# Designing a minibinder against an adenine methyltransferase

The target is an adenine methyltransferase, or possibly one domain of it. Its binding site consists mostly of loops, with a few helix and strand residues, and mixes aromatic rings, prolines and charged side chains.

Target sequence: MFSSKSDEWETPQDLFNSLNDEFHFTLDPCSTHENHKCDKYYTQEDDGLSKDWAGETVFCNPPYGRSIGKWVEKCYKESLKGSTVVMLIPSRTDTKWFHKYIYNKAEIRFLKGRLKFINRALPSWNEQGNYKLSPAPFPSMIVIFKPNIQ

Starting binder, a helical design of 83 residues: EEEEEEEEEDEEDEEYLVDEMKESVSELIKEGYTSEEIFQIFASHFLMKDMLEYFEEILERAPPEDKEVIIEIIIMAYRKLNQ

Backbone model:
């Protein structure tokens, strides 16, 4: 399972570059050695939830499932301490974590369709250099928690 | 009491997620993705332990035509966890 193919499953680079031009991220708190988007990053072993993000501009693409609510809570609370935190998460507006931490508290940018990425595990048709793109498993949104300076 | 209410709401969130995962898997199968490709799509977004548990729930509720792919995904998840 190890190969150069692992890159095809991370956040699409064009989306990240656009956000980074806007925000200038300094920390990626839930990443890997292979796929981190910032020079400063935490892996699962580091446990980014336990870290203090003060002074950072954070790009957070957390794991989905049981822990996503904890990541949303962490991002919200760090913004109250002065961090700018930008999350890429599924567009699940019916959840407890959305209504508790995001609704009427954060800026939301809904992404049209599903994010697409190069999937090197797929057979490719490359007559003109085109590769088949793979969809993300869910629709996504960008959630922006601005620092609490007032 | 507040903790008990939050746990119940968290369980609803998880059940709704499982239903959305089931629908996503079915759509990917219809689009021609293989079990390995679908495994990789989900593995980049979920902790493997959680993914295994969710796919086991999906298998229970999935239509018959999807079950073989879901079983293969479960096997791949088990193998990954035992490394």
């Amino acid at each position: 399972m190890f190969s150069s193919k692992s890159d095809e499953w991370e956040t699409p680079q064009d989306l990240f570059n656009s956000l980074n031009d806007e925000f200038h991220f300094t920390l990626d708190p839930c990443s890997t050695h292979e796929n981190h988007k910032c020079d400063k990053y935490y892996t699962q072993e580091d446990d980014g939830l336990s870290k203090d993000w003060a002074g950072e501009t954070v790009f957070c693409n957390p794991p989905y499932g049981r822990s996503i609510g904890k990541w949303v809570e962490k991002c919200y609370k760090e913004s109250l301490k002065g961090s700018t935190v930008v999350m890429l998460i599924p567009s699940r507006t019916d959840t407890k974590w959305f209504h508790k931490y995001i609704y009427n508290k954060a800026e939301i940018r809904f992404l049209k369709g599903r994010l697409k990425f190069i999937n090197r595990a797929l057979p490719s048709w490359n007559e003109q250099g085109n590769y088949k793109l793979s969809p993300a498993p869910f629709p996504s949104m960008i959630v922006i928690f601005k620092p609490n300076i007032q | 009491e507040e903790e008990e209410e939050e746990e119940e709401e968290d369980e609803e969130d998880e059940e709704y997620l499982v239903d959305e995962m089931k629908e996503s898997v079915s759509e990917l199968i219809k689009e021609g993705y293989t079990s390995e490709e679908i495994f990789q799509i989900f593995a980049s977004h979920f902790l493997m332990k959680d993914m295994l548990e969710y796919f086991e729930e999906i298998l229970e509720r999935a239509p018959p035509e999807d079950k073989e792919v879901i079983i293969e995904i479960i096997i791949m998840a088990y193998r990954k966890l035992n490394q």

All structures and binding outcomes here come from computation, and none is an experimental measurement. Each mutant is made from and compared with the reference, the best design so far, which at first is the starting binder.

## Q40→H/S44→Q/L47→Y

Q: Binder Q40 and S44, in helix 2, have no lasting contact with the target, while loop residue L47 rests on target P63. What do histidine, glutamine and tyrosine do in their places?

A: Together they are predicted to strengthen binding, and this mutant becomes the reference. H40 makes a backbone hydrogen bond to target N119 and lies against A121 and L122. Binder Q44 hydrogen-bonds to target N119 and the backbone of I118, while Y47 reaches both P63 and the target's own Q44. The wider interface probably explains the gain, though no single mutation can be credited.

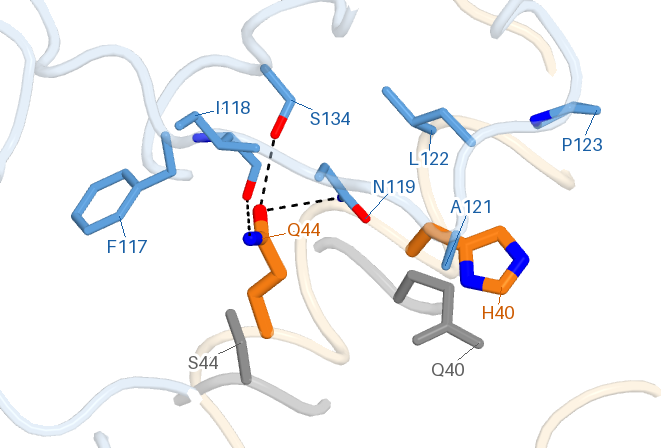
Q40→H/S44→Q near target I118, N119, A121 and L122, with old side chains in gray, new ones in orange and target residues in blue. Here and below, any dashes link polar atoms that lie close in one sampled model; some don't hold up in repeat predictions, and the text doesn't count them.

## F46→M

Q: Binder loop residue F46 touches target Y64, G65 and F138. How does methionine fare there?

A: The mutation is predicted to be tolerated, and the reference stays as it is. M46 retains only the Y64 contact, while binder Q44 gains one with target F117. A long, flexible hydrophobic side chain seems able to stand in for the ring.

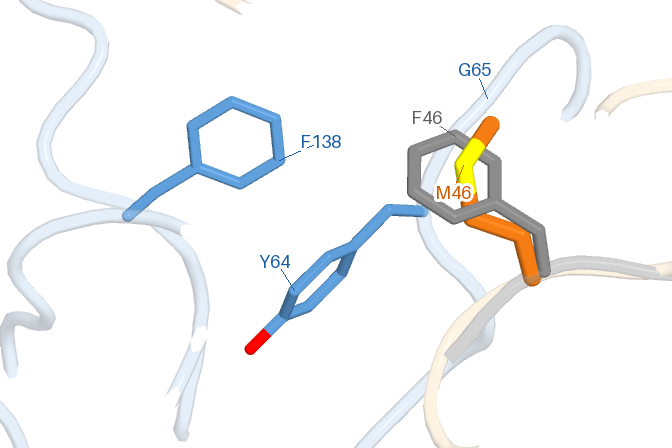
F46→M with target Y64, G65 and F138.

## Y16→S

Q: In the reference, Y16 of binder helix 1 leans on target D94. What follows when it becomes serine?

A: Serine is predicted to be advantageous and is carried forward. S16 hydrogen-bonds to D94, suggesting that a hydroxyl held close to the helix suits this carboxylate better than a bulky ring does.

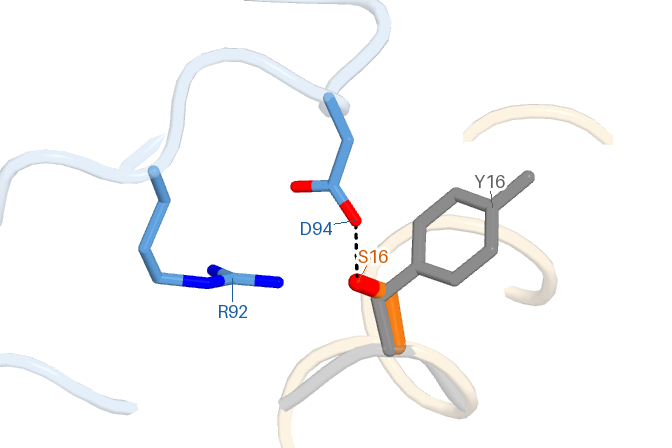
Y16→S beside target R92 and D94.

## Y54→E

Q: Y54, in binder helix 3, sits against target G65 and hydrogen-bonds to the backbone of R66. What is the effect of glutamate?

A: It is predicted to weaken binding, so the reference is unchanged. E54 finds no stable partner, and binder H45 loses its backbone hydrogen bond with target Y64, among other shifts. Although its charge complements R66, glutamate apparently cannot replace the packing that tyrosine supplies.

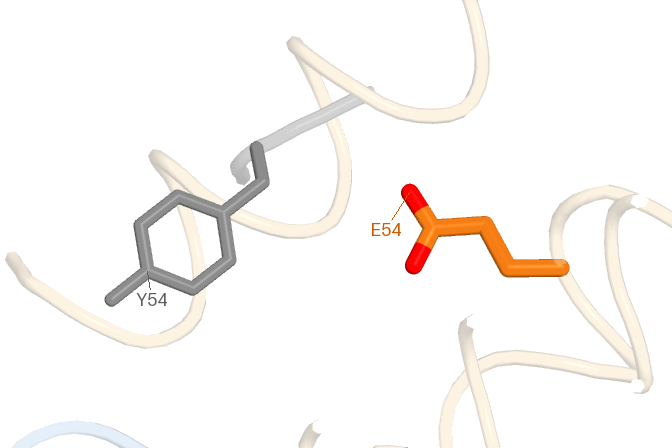
Y54→E, with the old binder overlaid on the new pose and no target residue near enough to draw.

## S16→V

Q: Binder S16 hydrogen-bonds to target D94. How does valine compare?

A: Valine is predicted to be damaging, and serine stays. V16 only grazes target R92 and D94. It has no hydroxyl, so the missing hydrogen bond is the likely cost.

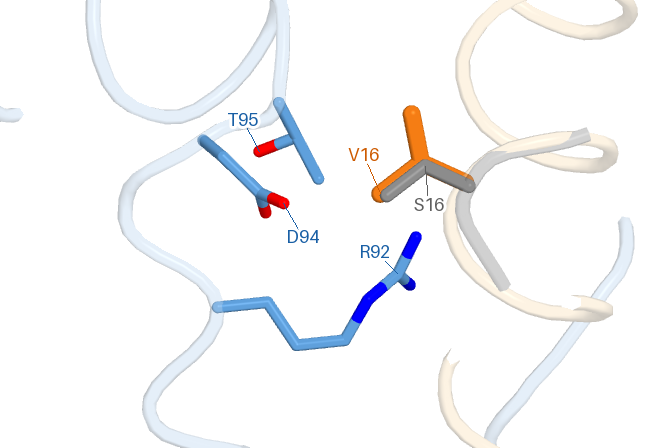
S16→V near target R92, D94 and T95.

## Y54→L

Q: Binder Y54 still contacts target G65 and the R66 backbone. What happens with leucine?

A: The prediction is stronger binding, and L54 enters the reference. Leucine nestles against target R66. Binder D50 now touches G65 and hydrogen-bonds to the R66 backbone, and binder E57 gains a salt bridge to R66, although binder L17 leaves target F138. Leucine may supply nonpolar packing while giving its acidic neighbours room to approach.

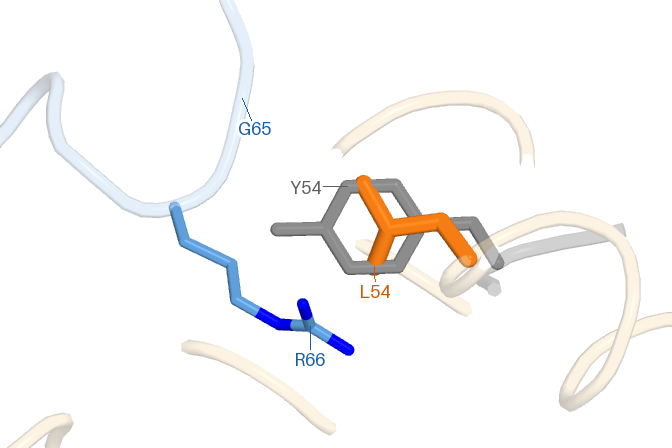
Y54→L beside target G65 and R66.

## I41→F

Q: I41, in binder helix 2, lies against target P135 and P137. What does phenylalanine change?

A: This mutation is predicted to weaken binding and is dropped. F41 touches target L122, S134 and P135 but not P137. Binder Y33 also loses target P135, and binder E37 loses target L122, so the larger ring probably displaces its neighbours.

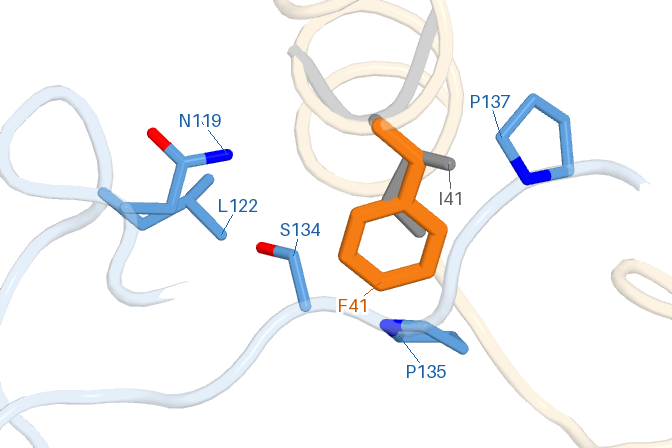
I41→F among target L122, S134, P135 and P137.

## F46→V

Q: Binder F46 spans target Y64, G65 and F138. What is the result of placing valine there?

A: A damaging effect is predicted, so F46 remains. V46 merely brushes Y64 and G65, and binder H40 loses contact with target L122. Since methionine is tolerated, this position seems to need reach more than aromaticity.

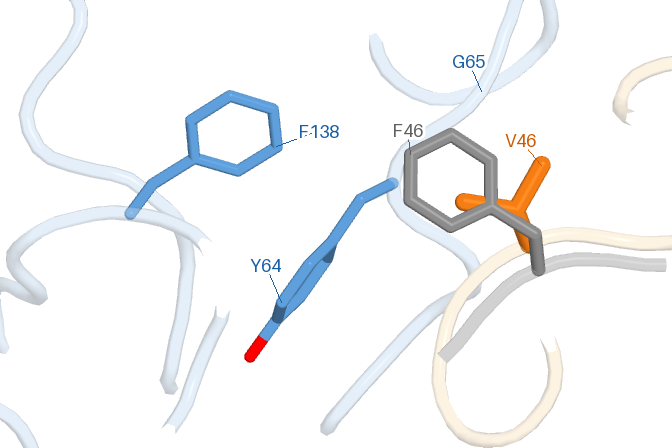
F46→V with target Y64, G65 and F138.

## E9→Q/I41→Y/Y47→N

Q: In the reference, binder E9 has no persistent target contact, I41 meets target P135 and P137, and Y47 meets target Q44 and P63. How do glutamine, tyrosine and asparagine fare in their places?

A: The combination is predicted to be severely damaging and is discarded. The mutant cannot be placed reliably on the target, so contacts offer no explanation. A ring at position 41 may contribute, as I41→F suggests, but its share is unknown.

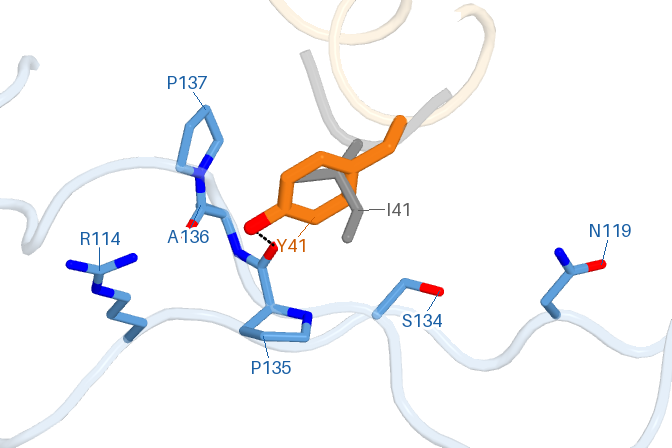
I41→Y near target N119, S134, P135 and P137.

## D13→S/F42→V/D50→L

Q: Binder D13 hydrogen-bonds with target R92 and K96, F42 rests on target P137, and D50 holds target R66 through a salt bridge and a hydrogen bond. What comes of changing them to serine, valine and leucine?

A: Binding is predicted to weaken greatly, and the reference stands. No trustworthy bound arrangement emerges. Disturbing several parts of the interface at once is a plausible cause, but the effects cannot be separated.

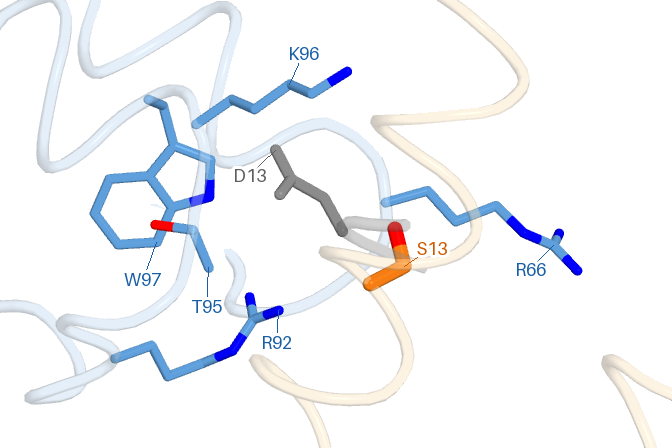
D13→S, with the mutant overlaid on the earlier design's pose, near target R92, T95, K96 and W97.

## S16→N/I41→N/L54→Q

Q: Binder S16 bonds to target D94, I41 touches target P135 and P137, and L54 lies along target R66. What happens when all three become amides?

A: These mutations are predicted to weaken binding sharply, and none is kept. N16 loses the D94 bond, Q54 hardly reaches G65 or R66, and binder D50 loses its bond to the R66 backbone. N41 still touches P137 and hydrogen-bonds to the P135 backbone, which apparently fails to offset the losses.

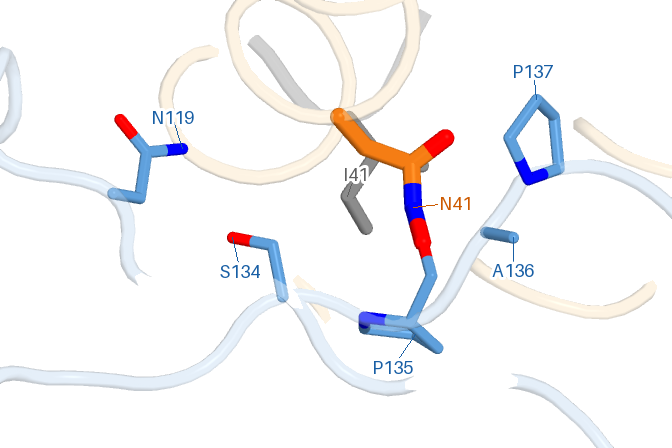
I41→N near target S134, P135, A136 and P137.

## D50→H

Q: D50, in binder helix 3, touches target G65 and engages both the charge and the backbone of R66. How does histidine behave there?

A: This single mutation is predicted to be highly damaging, so aspartate stays. H50 makes no lasting target contact, and binder L54 comes away from R66 too. The small carboxylate seems to organize this whole patch.

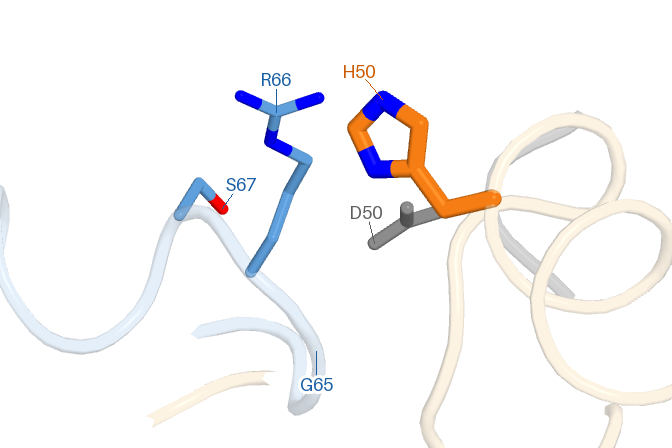
D50→H with target G65, R66 and S67.

## L54→K

Q: Binder L54 sits against target R66. What does lysine do in its place?

A: Weaker binding is predicted, and leucine is retained. K54 puts a positive charge near R66, which loses its salt bridge with binder E14 and its packing with binder D50. Repulsion between like charges is the likely reason.

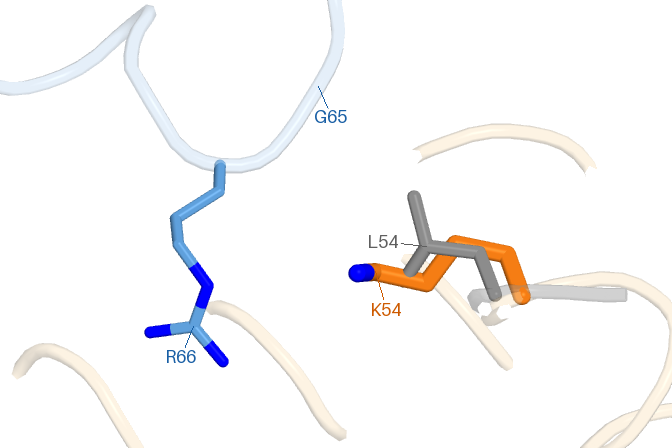
L54→K beside target G65 and R66.

## S16→G/E37→K/F42→L

Q: Binder S16 bonds to target D94, E37 touches target L122 and forms a salt bridge with K132, and F42 meets target P137. What is the effect of glycine, lysine and leucine at these positions?

A: The set is predicted to be very damaging and is not adopted. The D94 bond and K132 salt bridge disappear, although L42 still meets P137. Binder I41 slips off P137, and binder D50 loses part of its hold on target R66. These losses probably add up, with no one mutation shown to be responsible.

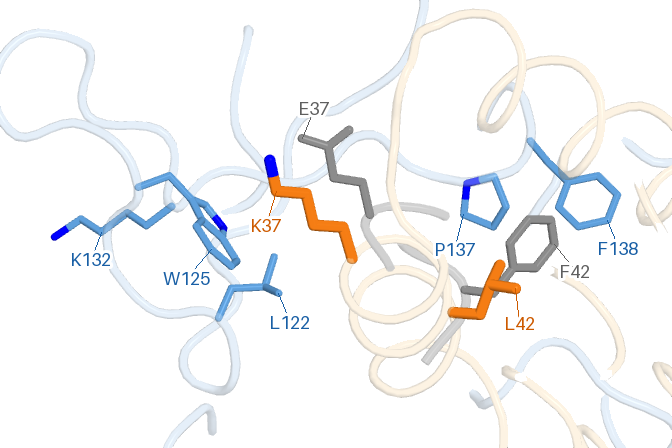
E37→K/F42→L near target L122, K132, P137 and F138.

## E7→G/E12→R/E14→N

Q: Binder E7 has no regular target partner, while E12 and E14 form salt bridges with target K96 and R66, respectively. What follows when they become glycine, arginine and asparagine?

A: The three together are predicted to be tolerated, leaving the reference in place. G7 and R12 make no sustained target contact, while N14 stays against R66 and hydrogen-bonds to it. These salt bridges appear dispensable, perhaps because asparagine partly compensates and other binder acids surround R66.

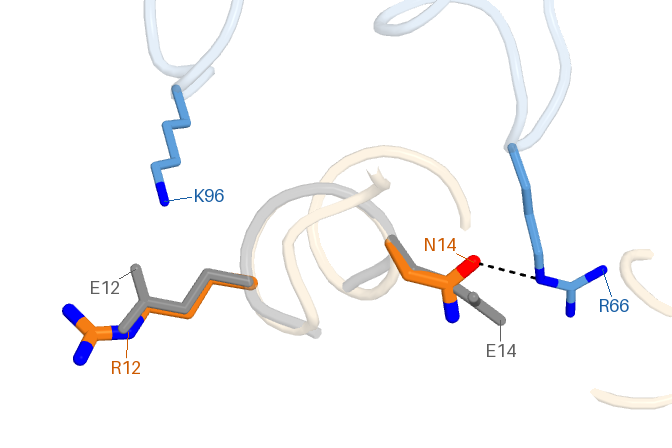
E12→R/E14→N with target R66 and K96.

## E20→I/F46→W/Y47→T

Q: Binder E20 forms a salt bridge with target R92 and touches F138, F46 contacts target Y64, G65 and F138, and Y47 contacts target Q44 and P63. How do isoleucine, tryptophan and threonine compare?

A: They are predicted to weaken binding substantially and are set aside. I20 touches R92 and F138 without the salt bridge, W46 keeps the partners of phenylalanine, and T47 has no stable target contact. The losses at 20 and 47 may be responsible, though a cost from tryptophan's bulk cannot be excluded.

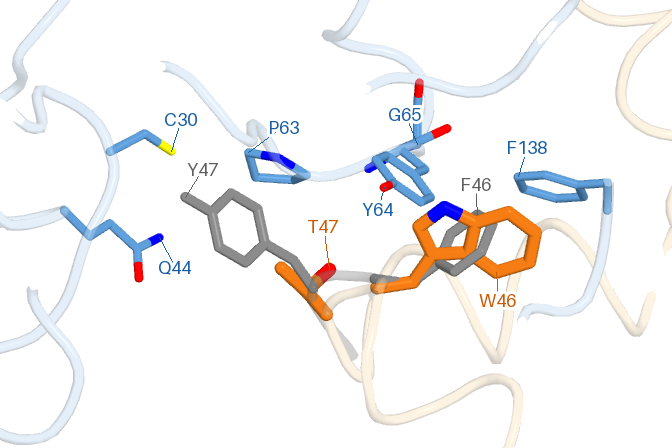
F46→W/Y47→T near target Q44, P63, Y64, G65 and F138.

## The final design

The best design is the reference established by Y54→L. It carries Y16→S/Q40→H/S44→Q/L47→Y/Y54→L and is predicted to bind far better than the starting binder, with a confidently modelled interface.

Final sequence: EEEEEEEEEDEEDEESLVDEMKESVSELIKEGYTSEEIFHIFAQHFYMKDMLELFEEILERAPPEDKEVIIEIIIMAYRKLNQ

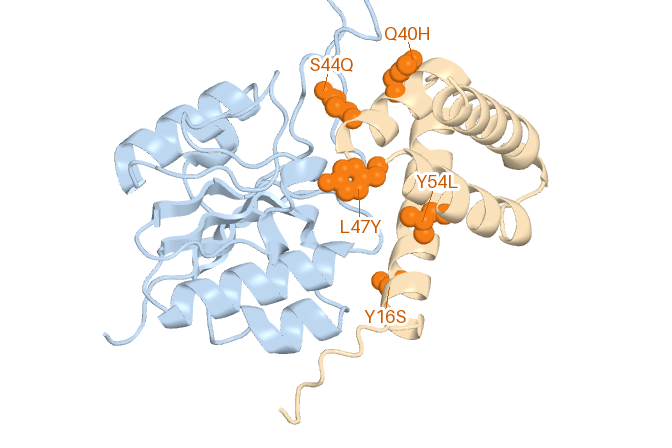
The whole final complex, with the target in pale blue, the binder in pale orange and side chains that differ from the start as orange spheres.

## What this target wants from a binder

Around target R66, the predictions favor acidic side chains beside nonpolar packing. Binder D50 has the clearest support, with E53 and E57 adding salt bridges. At binder position 54, leucine is preferred to tyrosine, and both glutamate and lysine are disfavored.

Against target Y64 and the P135 to F138 loop, they favor hydrophobic side chains of suitable size: isoleucine over phenylalanine at binder position 41, and phenylalanine or methionine over valine at 46. Binder H40, Q44 and Y47 are favored as a group, extending the interface to the target's N119 loop and its Q44.

Facing target D94, the favored residue at binder position 16 is serine, a small hydrogen-bond donor. Binder D13, E20, E37 and F42 are sensible to preserve, although the evidence comes only from combined mutations, while E12 and E14 appear more flexible.

The predictions argue against removing the carboxylate at binder position 50, placing positive charge beside target R66, crowding binder position 41, shortening 46 to valine, or giving up the hydrogen bond to target D94.